Biochemist: The target is the Type I restriction enzyme HsdR N-terminal domain-containing protein from Saprospiraceae bacterium.
Target sequence: MQVELSDYHSHLQISRRAKERYIFDPVRKAYFLVQPEELVRQSWIQYLHRAKNIALSSLAVEKQFKLFDGTKRFDLLLYQRGNPVMLFEFKSFKTSLTDATCRQAAAYNFHLKVPYIMLSNGIQHRLFFIDMESEEVKEIMDWPENLSAN
Starting binder, a minibinder: MTIKELKENLEKVKLIDFEFIYKLMNIDEDEDASEEEKEELEEKIKQILEIFEVGKKLRRALLKGIKDYAENGSYDDTKIKKYSKQLKELLKKQ

Predicted structure:
């Protein structure tokens, strides 16, 4: 799937604190240490907001859900009409995405009943649709219409 | 180039963008640096910004080539060759 995250790097907000660099997360309204995966996450947030017209309030970062026997955390969630519709899993831009890793992540998240799963290292982007009726996972090559907020 | 090669080159430019934005964000500015050290840092930053500018032009040219090839079976590689050469030259200075 083609996504032009590099066009949104100029919107990243960096702050220096002591000898370390921090990047602003406008969803969490806080600064986080600049790391390769964090750079990918923040580039996606800017892309979603500016290219897809998604309100920041429709996004959740590293949200935890308490389940029967544990807690699950997600790198980024997109909500539509109060429901999670796309789940994101990020890797560092230094880490390759493999078919096996992507399919395992999609299968692992099937039970969450979120219809879309995005896997990205900032360079390669793999989007999967979860068909809850057939229990099948299908790779999608284009951004789904109607996931843009409003 | 084939459609596969166009896409592979686009991924290479995107990797370069991430590597250099990460490098730029981690530049340490020493208040005690000499004027020579400050001038060297300013030149380094300028070169990184030139890499971003040429990289953006190359990404746009590659995307247009991918679209034109998919629609028409051919594309004009003039800008791709131009900006690939410029980017290669800028990267040699690093």
């Amino acid at each position: 799937m083609q996504v032009e995250l590099s066009d949104y790097h100029s919107h990243l907000q960096i702050s220096r604190r002591a000898k370390e660099r921090y990047i602003f997360d406008p969803v969490r309204k806080a600064y986080f240490l600049v790391q390769p995966e964090e750079l990918v996450r923040q580039s996606w947030i800017q892309y979603l907001h500016r290219a897809k017209n998604i309100a920041l309030s429709s996004l959740a970062v590293e949200k935890q859900f308490k389940l029967f026997d544990g807690t699950k955390r997600f790198d980024l969630l997109l909500y539509q009409r109060g429901n999670p519709v796309m789940l994101f899993e990020f890797k560092s831009f230094k880490t390759s995405l493999t078919d096996a890793t992507c399919r395992q992540a999609a299968a692992y998240n099937f039970h969450l009943k979120v219809p879309y799963i995005m896997l990205s290292n900032g360079i390669q982007h793999r989007l999967f649709f979860i068909d809850m009726e057939s229990e099948e996972v299908k790779e999608i090559m284009d951004w789904p219409e109607n996931l843009s907020a409003n | 180039m084939t459609i596969k090669e166009l896409k592979e080159n686009l991924e290479k430019v995107k990797l370069i963008d991430f590597e250099f934005i990460y490098k730029l964000m981690n530049i340490d500015e020493d208040e005690d640096a000499s004027e020579e050290e400050k001038e060297e840092l300013e030149e380094k930053i300028k070169q990184i910004l030139e890499i971003f500018e040429v990289g953006k032009k190359l990404r746009r040219a590659l995307l247009k080539g991918i679209k034109d090839y998919a629609e028409n079976g051919s594309y004009d590689d003039t800008k791709i060759k131009k900006y690939s050469k410029q980017l290669k030259e800028l990267l040699k200075k690093q």
Every structure and outcome discussed here is computed by a structure prediction model, and none has been tested at the bench.

The first mutant combines p.Lys14Asn and p.Phe18Leu, both in the binder's first helix. Lys14 forms a salt bridge with the target's Glu4, hydrogen-bonds to Gln2 and the backbone of Val3, and packs on Ile123. Phe18 packs against the target's Leu5, His9, Leu39, Val40, Phe93 and Gly122. What happens?

Structural biologist: The pair is predicted to destabilize the complex strongly, so the starting design remains the parent. Asn14 keeps only a hydrogen bond, now to the target's Ser6. Leu18 loses Leu5 and Val40 but reaches Ile123. A likely factor is that neutral Asn cannot pair with Glu4's charge, though the two swaps cannot be separated.

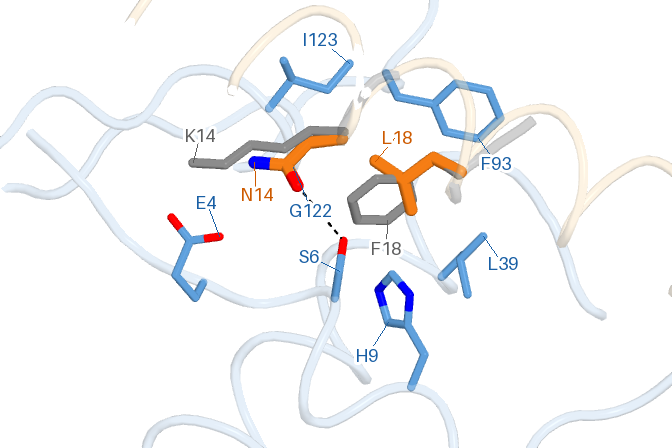
Close-up of p.Lys14Asn and p.Phe18Leu near target residues Glu4, Ser6, His9, Leu39, Phe93, Gly122 and Ile123, with old side chains gray, new ones orange and the target's residues blue. Throughout, dashed lines are the polar contacts of just the one model drawn; the text follows the consensus of the predictions, so the two can differ.

Biochemist: Next, p.Phe18Leu comes with p.Arg59Tyr. Arg59, in the second helix, makes salt bridges with the target's Glu4 and Asp7.

Structural biologist: Predicted affinity is much lower, and the parent stays. The model gives neither new side chain a dependable position, so there are no new contacts to compare. Tyr59 has no positive charge to offer those two acids, which may be part of the cost.

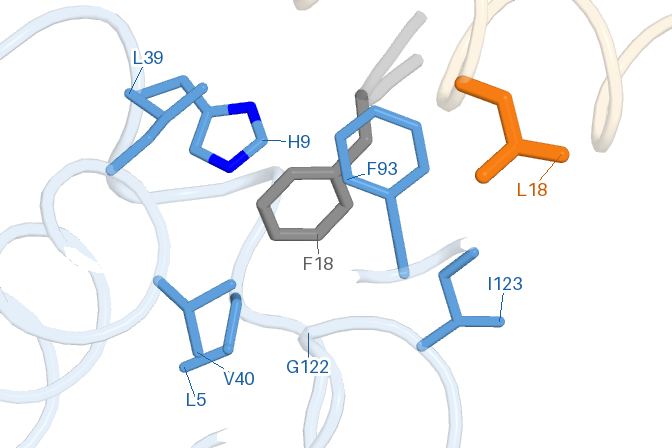
Close-up of p.Phe18Leu near target residues Leu5, His9, Leu39, Val40, Phe93, Gly122 and Ile123.

Biochemist: Now p.Ile21Arg with p.Arg60Tyr. Ile21 packs on the target's His9 from the first helix; Arg60, in the second, has no steady contact.

Structural biologist: The modelled interface improves, and this mutant becomes the parent. Arg21 packs on His9 and Leu39, while Tyr60 packs on the target's Asp7 and hydrogen-bonds to it. A polar aromatic side chain plausibly gives position 60 a role it lacked, but Arg21 may contribute too.

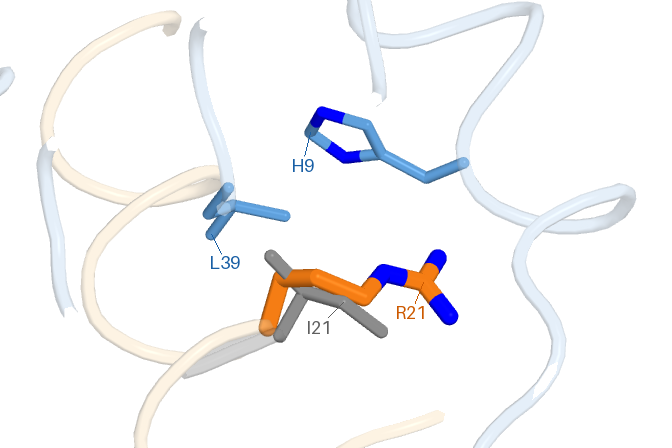
Close-up of p.Ile21Arg near target residues His9 and Leu39.

Biochemist: On that parent, p.Lys14Arg joins p.Arg21Phe. Lys14 still holds the target's Gln2, Glu4 and Ile123, and Arg21 lies on His9 and Leu39.

Structural biologist: This mutant is predicted to stabilize the complex further, and it takes over as the parent. Arg14 keeps all three partners and adds a side-chain hydrogen bond to the backbone of Ile123. Phe21 packs on His9, Leu39 and also Leu12. A nonpolar ring probably suits those leucines better than a charge does, although the gain belongs to the pair.

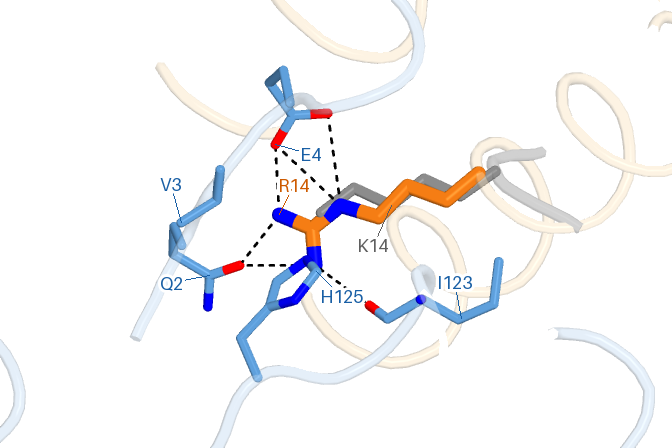
Close-up of p.Lys14Arg near target residues Gln2, Val3, Glu4, Ile123 and His125.

Biochemist: What of p.Glu11Asp with p.Tyr60Val? Glu11, in the first helix, packs on the target's Ile123 and Gln124 and hydrogen-bonds to Gln124. Tyr60 has its packing and hydrogen bond at Asp7.

Structural biologist: Predicted affinity is lower, so the parent is unchanged. Asp11 touches only Ile123, and Val60 finds no steady partner. Valine's side chain cannot hydrogen-bond to Asp7, and Asp11 is shorter than Glu; either could matter.

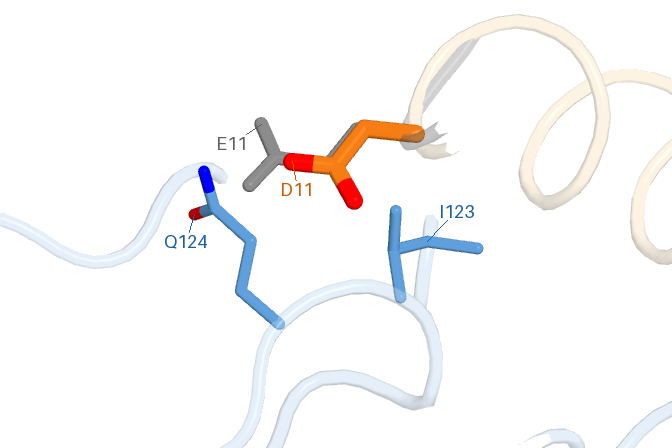
Close-up of p.Glu11Asp near target residues Ile123 and Gln124.

Biochemist: The next mutant pairs p.Glu11Gln with p.Arg59Tyr. In this parent Arg59 bridges the target's Glu4 and Asp7 and also hydrogen-bonds to Ser6.

Structural biologist: The modelled interface deteriorates badly, and the parent stays. Gln11 retains only Ile123. Tyr59 packs on and hydrogen-bonds to Glu4 but leaves Asp7 and Ser6. Losing a positive charge between two acids is a reasonable suspect, with Gln11's share unknown.

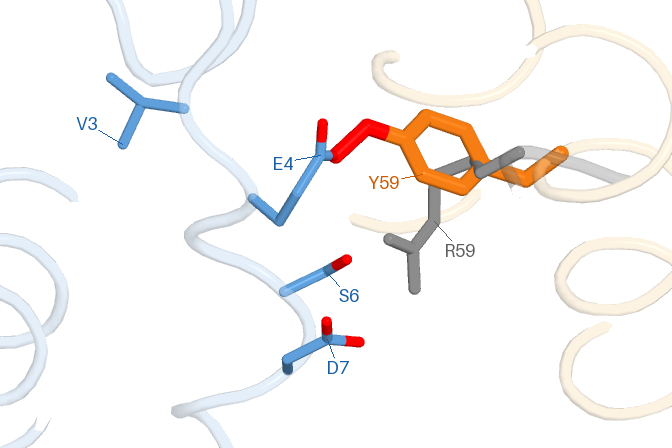
Close-up of p.Arg59Tyr near target residues Val3, Glu4, Ser6 and Asp7.

Biochemist: Then p.Lys7Glu with p.Tyr60Lys. Lys7, early in the first helix, only grazes the target's Gln2; Tyr60 is the residue on Asp7.

Structural biologist: Predicted affinity is essentially unchanged, and the parent is kept. Glu7 grazes Gln2 just as lightly. Lys60 makes no steady contact, despite its charge being opposite to Asp7's, and Asp17 and Arg59 lose their hydrogen bonds to the target's Ser6. The contacts do not explain why these losses cost so little.

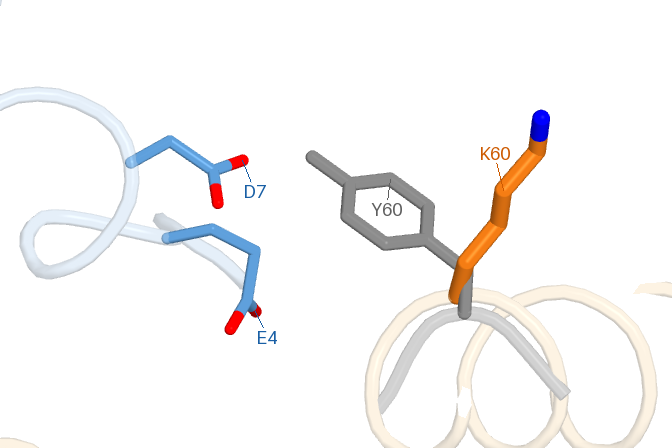
Close-up of p.Tyr60Lys near target residues Glu4 and Asp7.

Biochemist: p.Phe18Leu returns, this time with p.Met25Phe. Phe18 now also packs on the target's Ile123. Met25, near the end of the first helix, packs on Ile14, Val34 and Leu39, and its backbone hydrogen-bonds to the target's Arg21.

Structural biologist: The complex is predicted to be strongly destabilized; the parent stands. Neither new side chain is placed reliably, so the contacts offer no explanation. Leu18 has now accompanied a large drop with three different partners, which makes it suspect without proving its guilt.

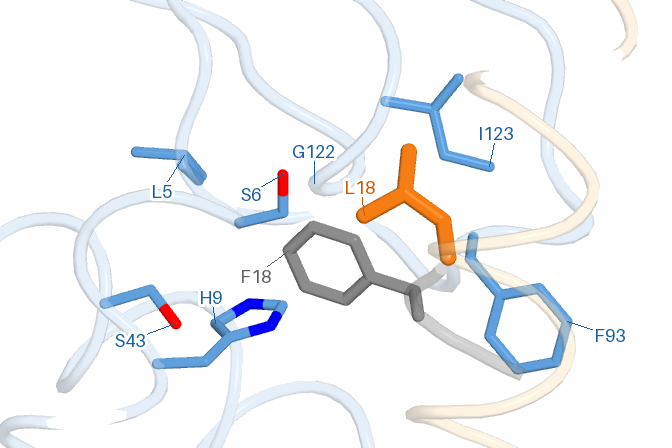
Close-up of p.Phe18Leu near target residues Leu5, Ser6, His9, Ser43, Phe93, Gly122 and Ile123.

Biochemist: How about p.Glu11Tyr with p.Phe21Thr? Glu11 sits on the target's Ile123 and Gln124, Phe21 on His9, Leu12 and Leu39.

Structural biologist: The modelled interface neither gains nor loses noticeably, and the parent is retained. Tyr11 still packs on both residues but drops the hydrogen bond to Gln124. Thr21 hydrogen-bonds to His9 and packs on it and Leu39, giving up Leu12. Tyr11's aromatic surface may offset what the smaller Thr21 loses.

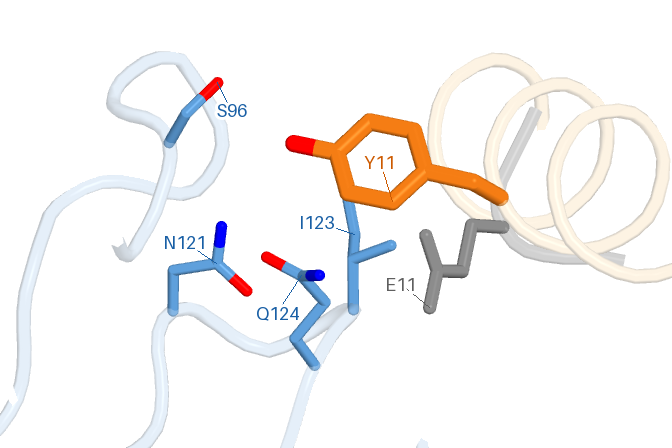
Close-up of p.Glu11Tyr near target residues Ser96, Asn121, Ile123 and Gln124.

Biochemist: Next is p.Arg14Leu with p.Leu63Arg. Arg14 has its salt bridge to the target's Glu4 and hydrogen bonds to Gln2 and the Ile123 backbone, and it packs on Ile123. Leu63, in the second helix, packs on Gln2 and Glu4.

Structural biologist: Predicted affinity falls sharply, leaving the parent in place. Leu14 keeps only Ile123, while Arg63 gains a salt bridge with Glu4 and loses Gln2. A charge at 63 apparently does not make up for the polar contacts missing at 14.

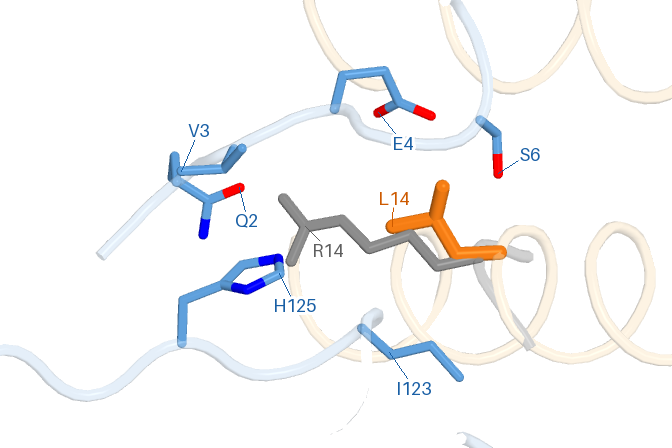
Close-up of p.Arg14Leu near target residues Gln2, Val3, Glu4, Ser6, Ile123 and His125.

Biochemist: The same positions change again, as p.Arg14Tyr and p.Leu63Lys.

Structural biologist: This mutant is predicted to destabilize the complex, and the parent stays. Tyr14 packs on the target's Glu4 and Ile123 and hydrogen-bonds to Glu4; Lys63 forms a salt bridge with Glu4 and packs on Gln2. Tyr14 can hydrogen-bond but carries no positive charge, a likely weakness beside an acid.

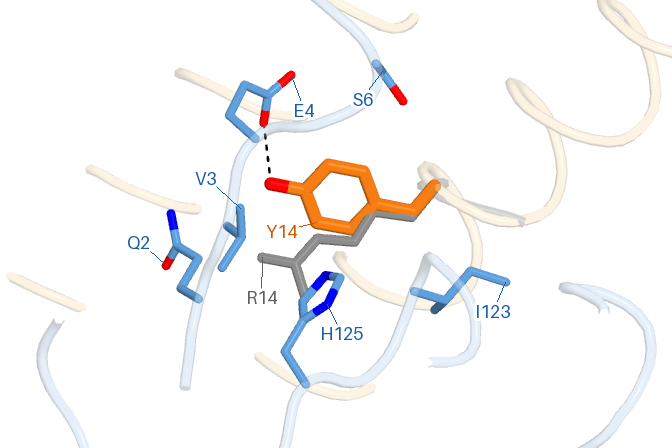
Close-up of p.Arg14Tyr near target residues Gln2, Val3, Glu4, Ser6, Ile123 and His125.

Biochemist: Now p.Phe18Val with p.Asn26Gly. Phe18 has its broad nonpolar contact, and Asn26, at the end of the first helix, just grazes the target's Arg21.

Structural biologist: The modelled interface deteriorates severely, so nothing is carried forward. The model cannot settle where either new residue lies. Valine is smaller than Phe and has no ring, so it probably fills this site poorly, but the glycine's effect is not isolated.

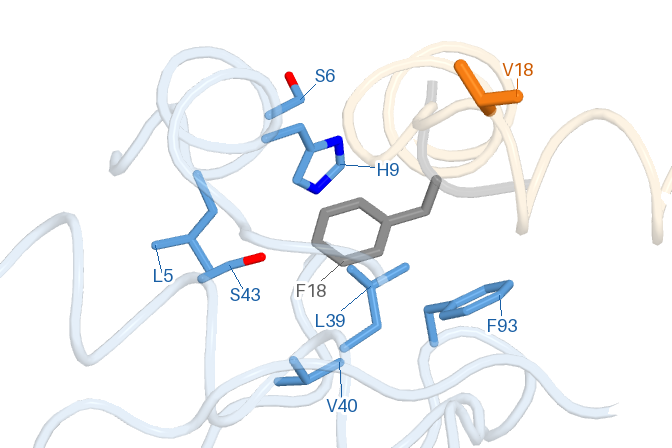
Close-up of p.Phe18Val, with the variant laid onto the earlier design's pose, near target residues Leu5, Ser6, His9, Leu39, Val40, Ser43 and Phe93.

Biochemist: And p.Phe21Gln with p.Arg59Phe? Phe21 packs on the target's His9, Leu12 and Leu39; Arg59 engages Glu4, Asp7 and Ser6.

Structural biologist: Predicted affinity is far lower, and the parent survives. Again, neither side chain gets a trustworthy position. Phe59 cannot pair with the two acids, which may weigh heavily; Gln21's part is unclear, since polar Thr21 was tolerated alongside Tyr11.

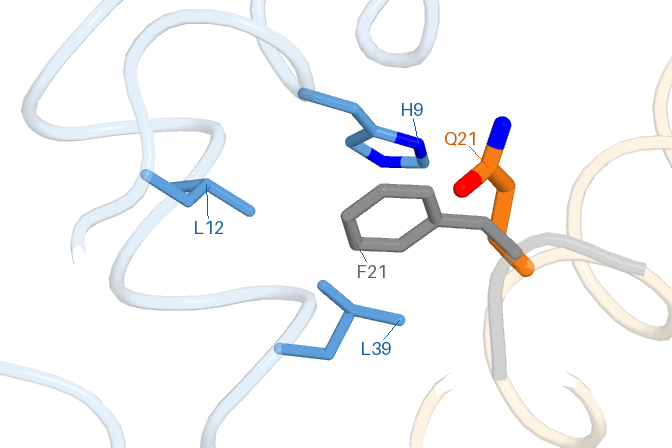
Close-up of p.Phe21Gln near target residues His9, Leu12 and Leu39.

Biochemist: Consider p.Phe18Tyr with p.Phe21Leu, which changes two neighbouring aromatic contacts.

Structural biologist: The complex is predicted to be less stable, and the parent holds. Tyr18 gains a hydrogen bond to the target's His9 and keeps much of the packing, but loses Leu5 and Ile123. Leu21 touches only His9. Tyr18's added polarity may fit this largely nonpolar site poorly, though Leu21 could be as much to blame.

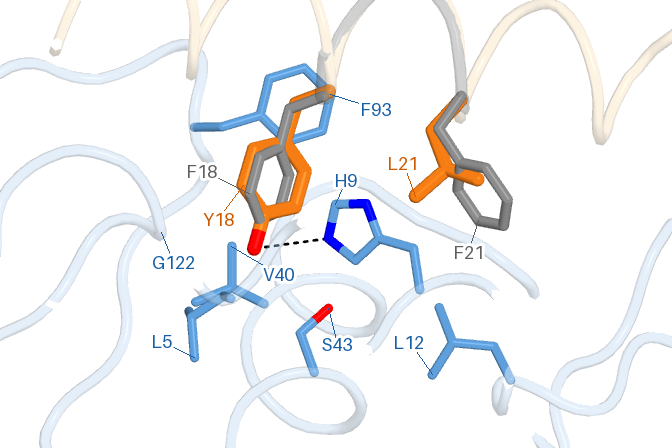
Close-up of p.Phe18Tyr and p.Phe21Leu near target residues Leu5, His9, Leu12, Val40, Ser43, Phe93 and Gly122.

Biochemist: Position 14 changes once more in p.Arg14Ala with p.Leu63Tyr. The old residues are the Arg on the target's Gln2, Glu4 and Ile123, and the Leu on Gln2 and Glu4.

Structural biologist: A large loss of affinity is predicted, and the parent is unchanged. Ala14 packs only on Ile123, and Tyr63 only on Gln2. Alanine has neither the charge nor the length to replace Arg, the likeliest reason here.

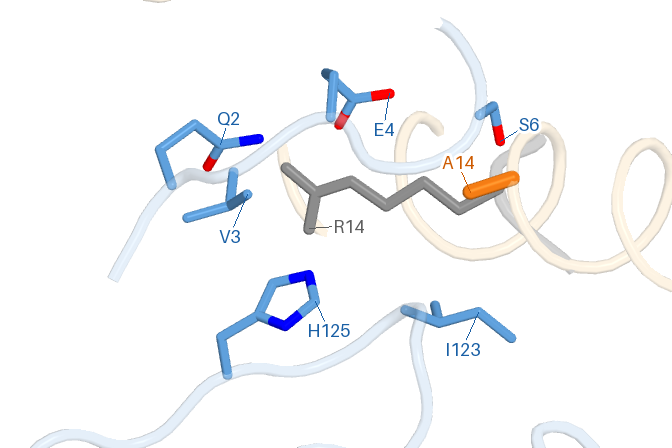
Close-up of p.Arg14Ala near target residues Gln2, Val3, Glu4, Ser6, Ile123 and His125.

Biochemist: Then p.Phe18Ala with p.Tyr60Lys, the first removing a large ring and the second the contact with the target's Asp7.

Structural biologist: The modelled interface deteriorates, and the parent remains. Ala18 packs only on Phe93, and Lys60 has no steady contact. Since Lys60 was tolerated beside Glu7, the lost bulk at 18 is the likelier cause. Why the drop is smaller than in the Leu18 mutants is not evident from the contacts.

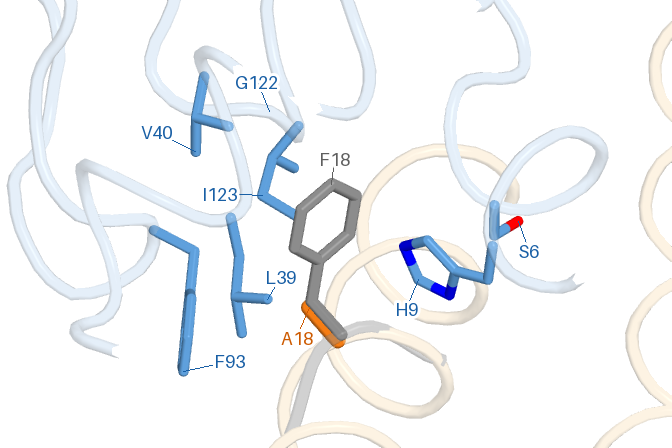
Close-up of p.Phe18Ala near target residues Ser6, His9, Leu39, Val40, Phe93, Gly122 and Ile123.

Biochemist: What does p.Asp17Glu with p.Met25Ile do? Asp17, in the first helix, packs on and hydrogen-bonds to the target's Ser6. Met25 packs on Ile14, Val34 and Leu39, with its backbone bonded to the target's Arg21.

Structural biologist: It is predicted to destabilize the complex strongly, so the parent stays. Glu17 keeps Ser6 but comes close to the target's Glu4. Ile25 keeps its backbone hydrogen bond and most of its packing, but loses Leu39. Repulsion between like charges at 17 is a plausible cause, with Ile25 not excluded.

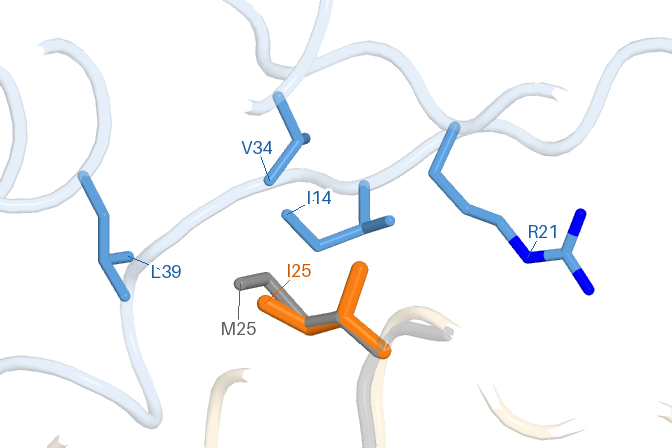
Close-up of p.Met25Ile near target residues Ile14, Arg21, Val34 and Leu39.

Biochemist: Finally, p.Glu11Ile with p.Arg14Thr. Glu11 packs on the target's Ile123 and Gln124 and hydrogen-bonds to Gln124, next to Arg14's polar network.

Structural biologist: Predicted affinity is much lower, and the parent is kept. Ile11 retains the packing without the hydrogen bond, and Thr14 touches only Ile123. Thr14's missing positive charge probably hurts near Glu4, but Ile11 may add to the damage.

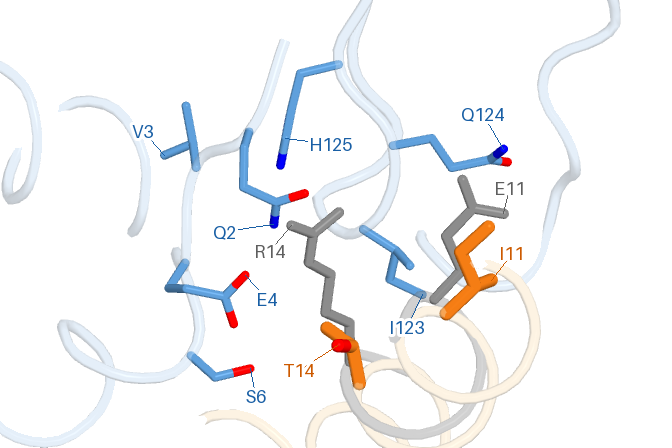
Close-up of p.Arg14Thr and p.Glu11Ile near target residues Gln2, Val3, Glu4, Ser6, Ile123, Gln124 and His125.

Biochemist: Which design is best overall?

Structural biologist: The parent that emerged from p.Lys14Arg with p.Arg21Phe. Relative to the start it carries p.Lys14Arg, p.Ile21Phe and p.Arg60Tyr, and its predicted affinity is far higher.
Final design: MTIKELKENLEKVRLIDFEFFYKLMNIDEDEDASEEEKEELEEKIKQILEIFEVGKKLRYALLKGIKDYAENGSYDDTKIKKYSKQLKELLKKQ

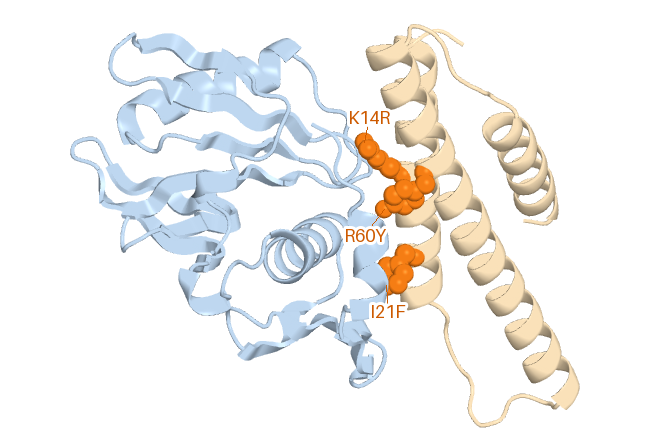
The whole final complex, with the target pale blue, the binder pale orange and the side chains that differ from the start shown as orange spheres.

Biochemist: So what does this target want from a binder?

Structural biologist: The predictions favor a first helix that combines a nonpolar face with a positive charge. Position 18 wants Phe: Leu, Val, Ala and Tyr all appear only in weaker mutants. Position 14 wants a long, positively charged side chain near the target's Glu4. Lys serves and Arg comes with a gain, while Asn, Leu, Tyr, Ala and Thr all accompany losses.

Arg59 looks similarly valuable between Glu4 and Asp7, as Tyr and Phe there appear only in much weaker mutants. Phe21 suits His9 and the nearby leucines, yet Thr is tolerated beside Tyr11. At 11, Glu or Tyr holds up, whereas Asp, Gln and Ile come with losses. Tyr60 arrives with an improvement, but Lys can replace it beside Glu7, so it seems helpful rather than essential.

Keeping Asp17 and Met25 is the cautious choice, since their replacements were never tested apart from other swaps. Leu63 is unresolved, because it changed only when Arg14 did. Above all, the predictions advise against shrinking Phe18, removing the positive charge at 14 or 59, or bringing another acid close to Glu4. Because every mutant carries two swaps, these remain patterns rather than isolated effects.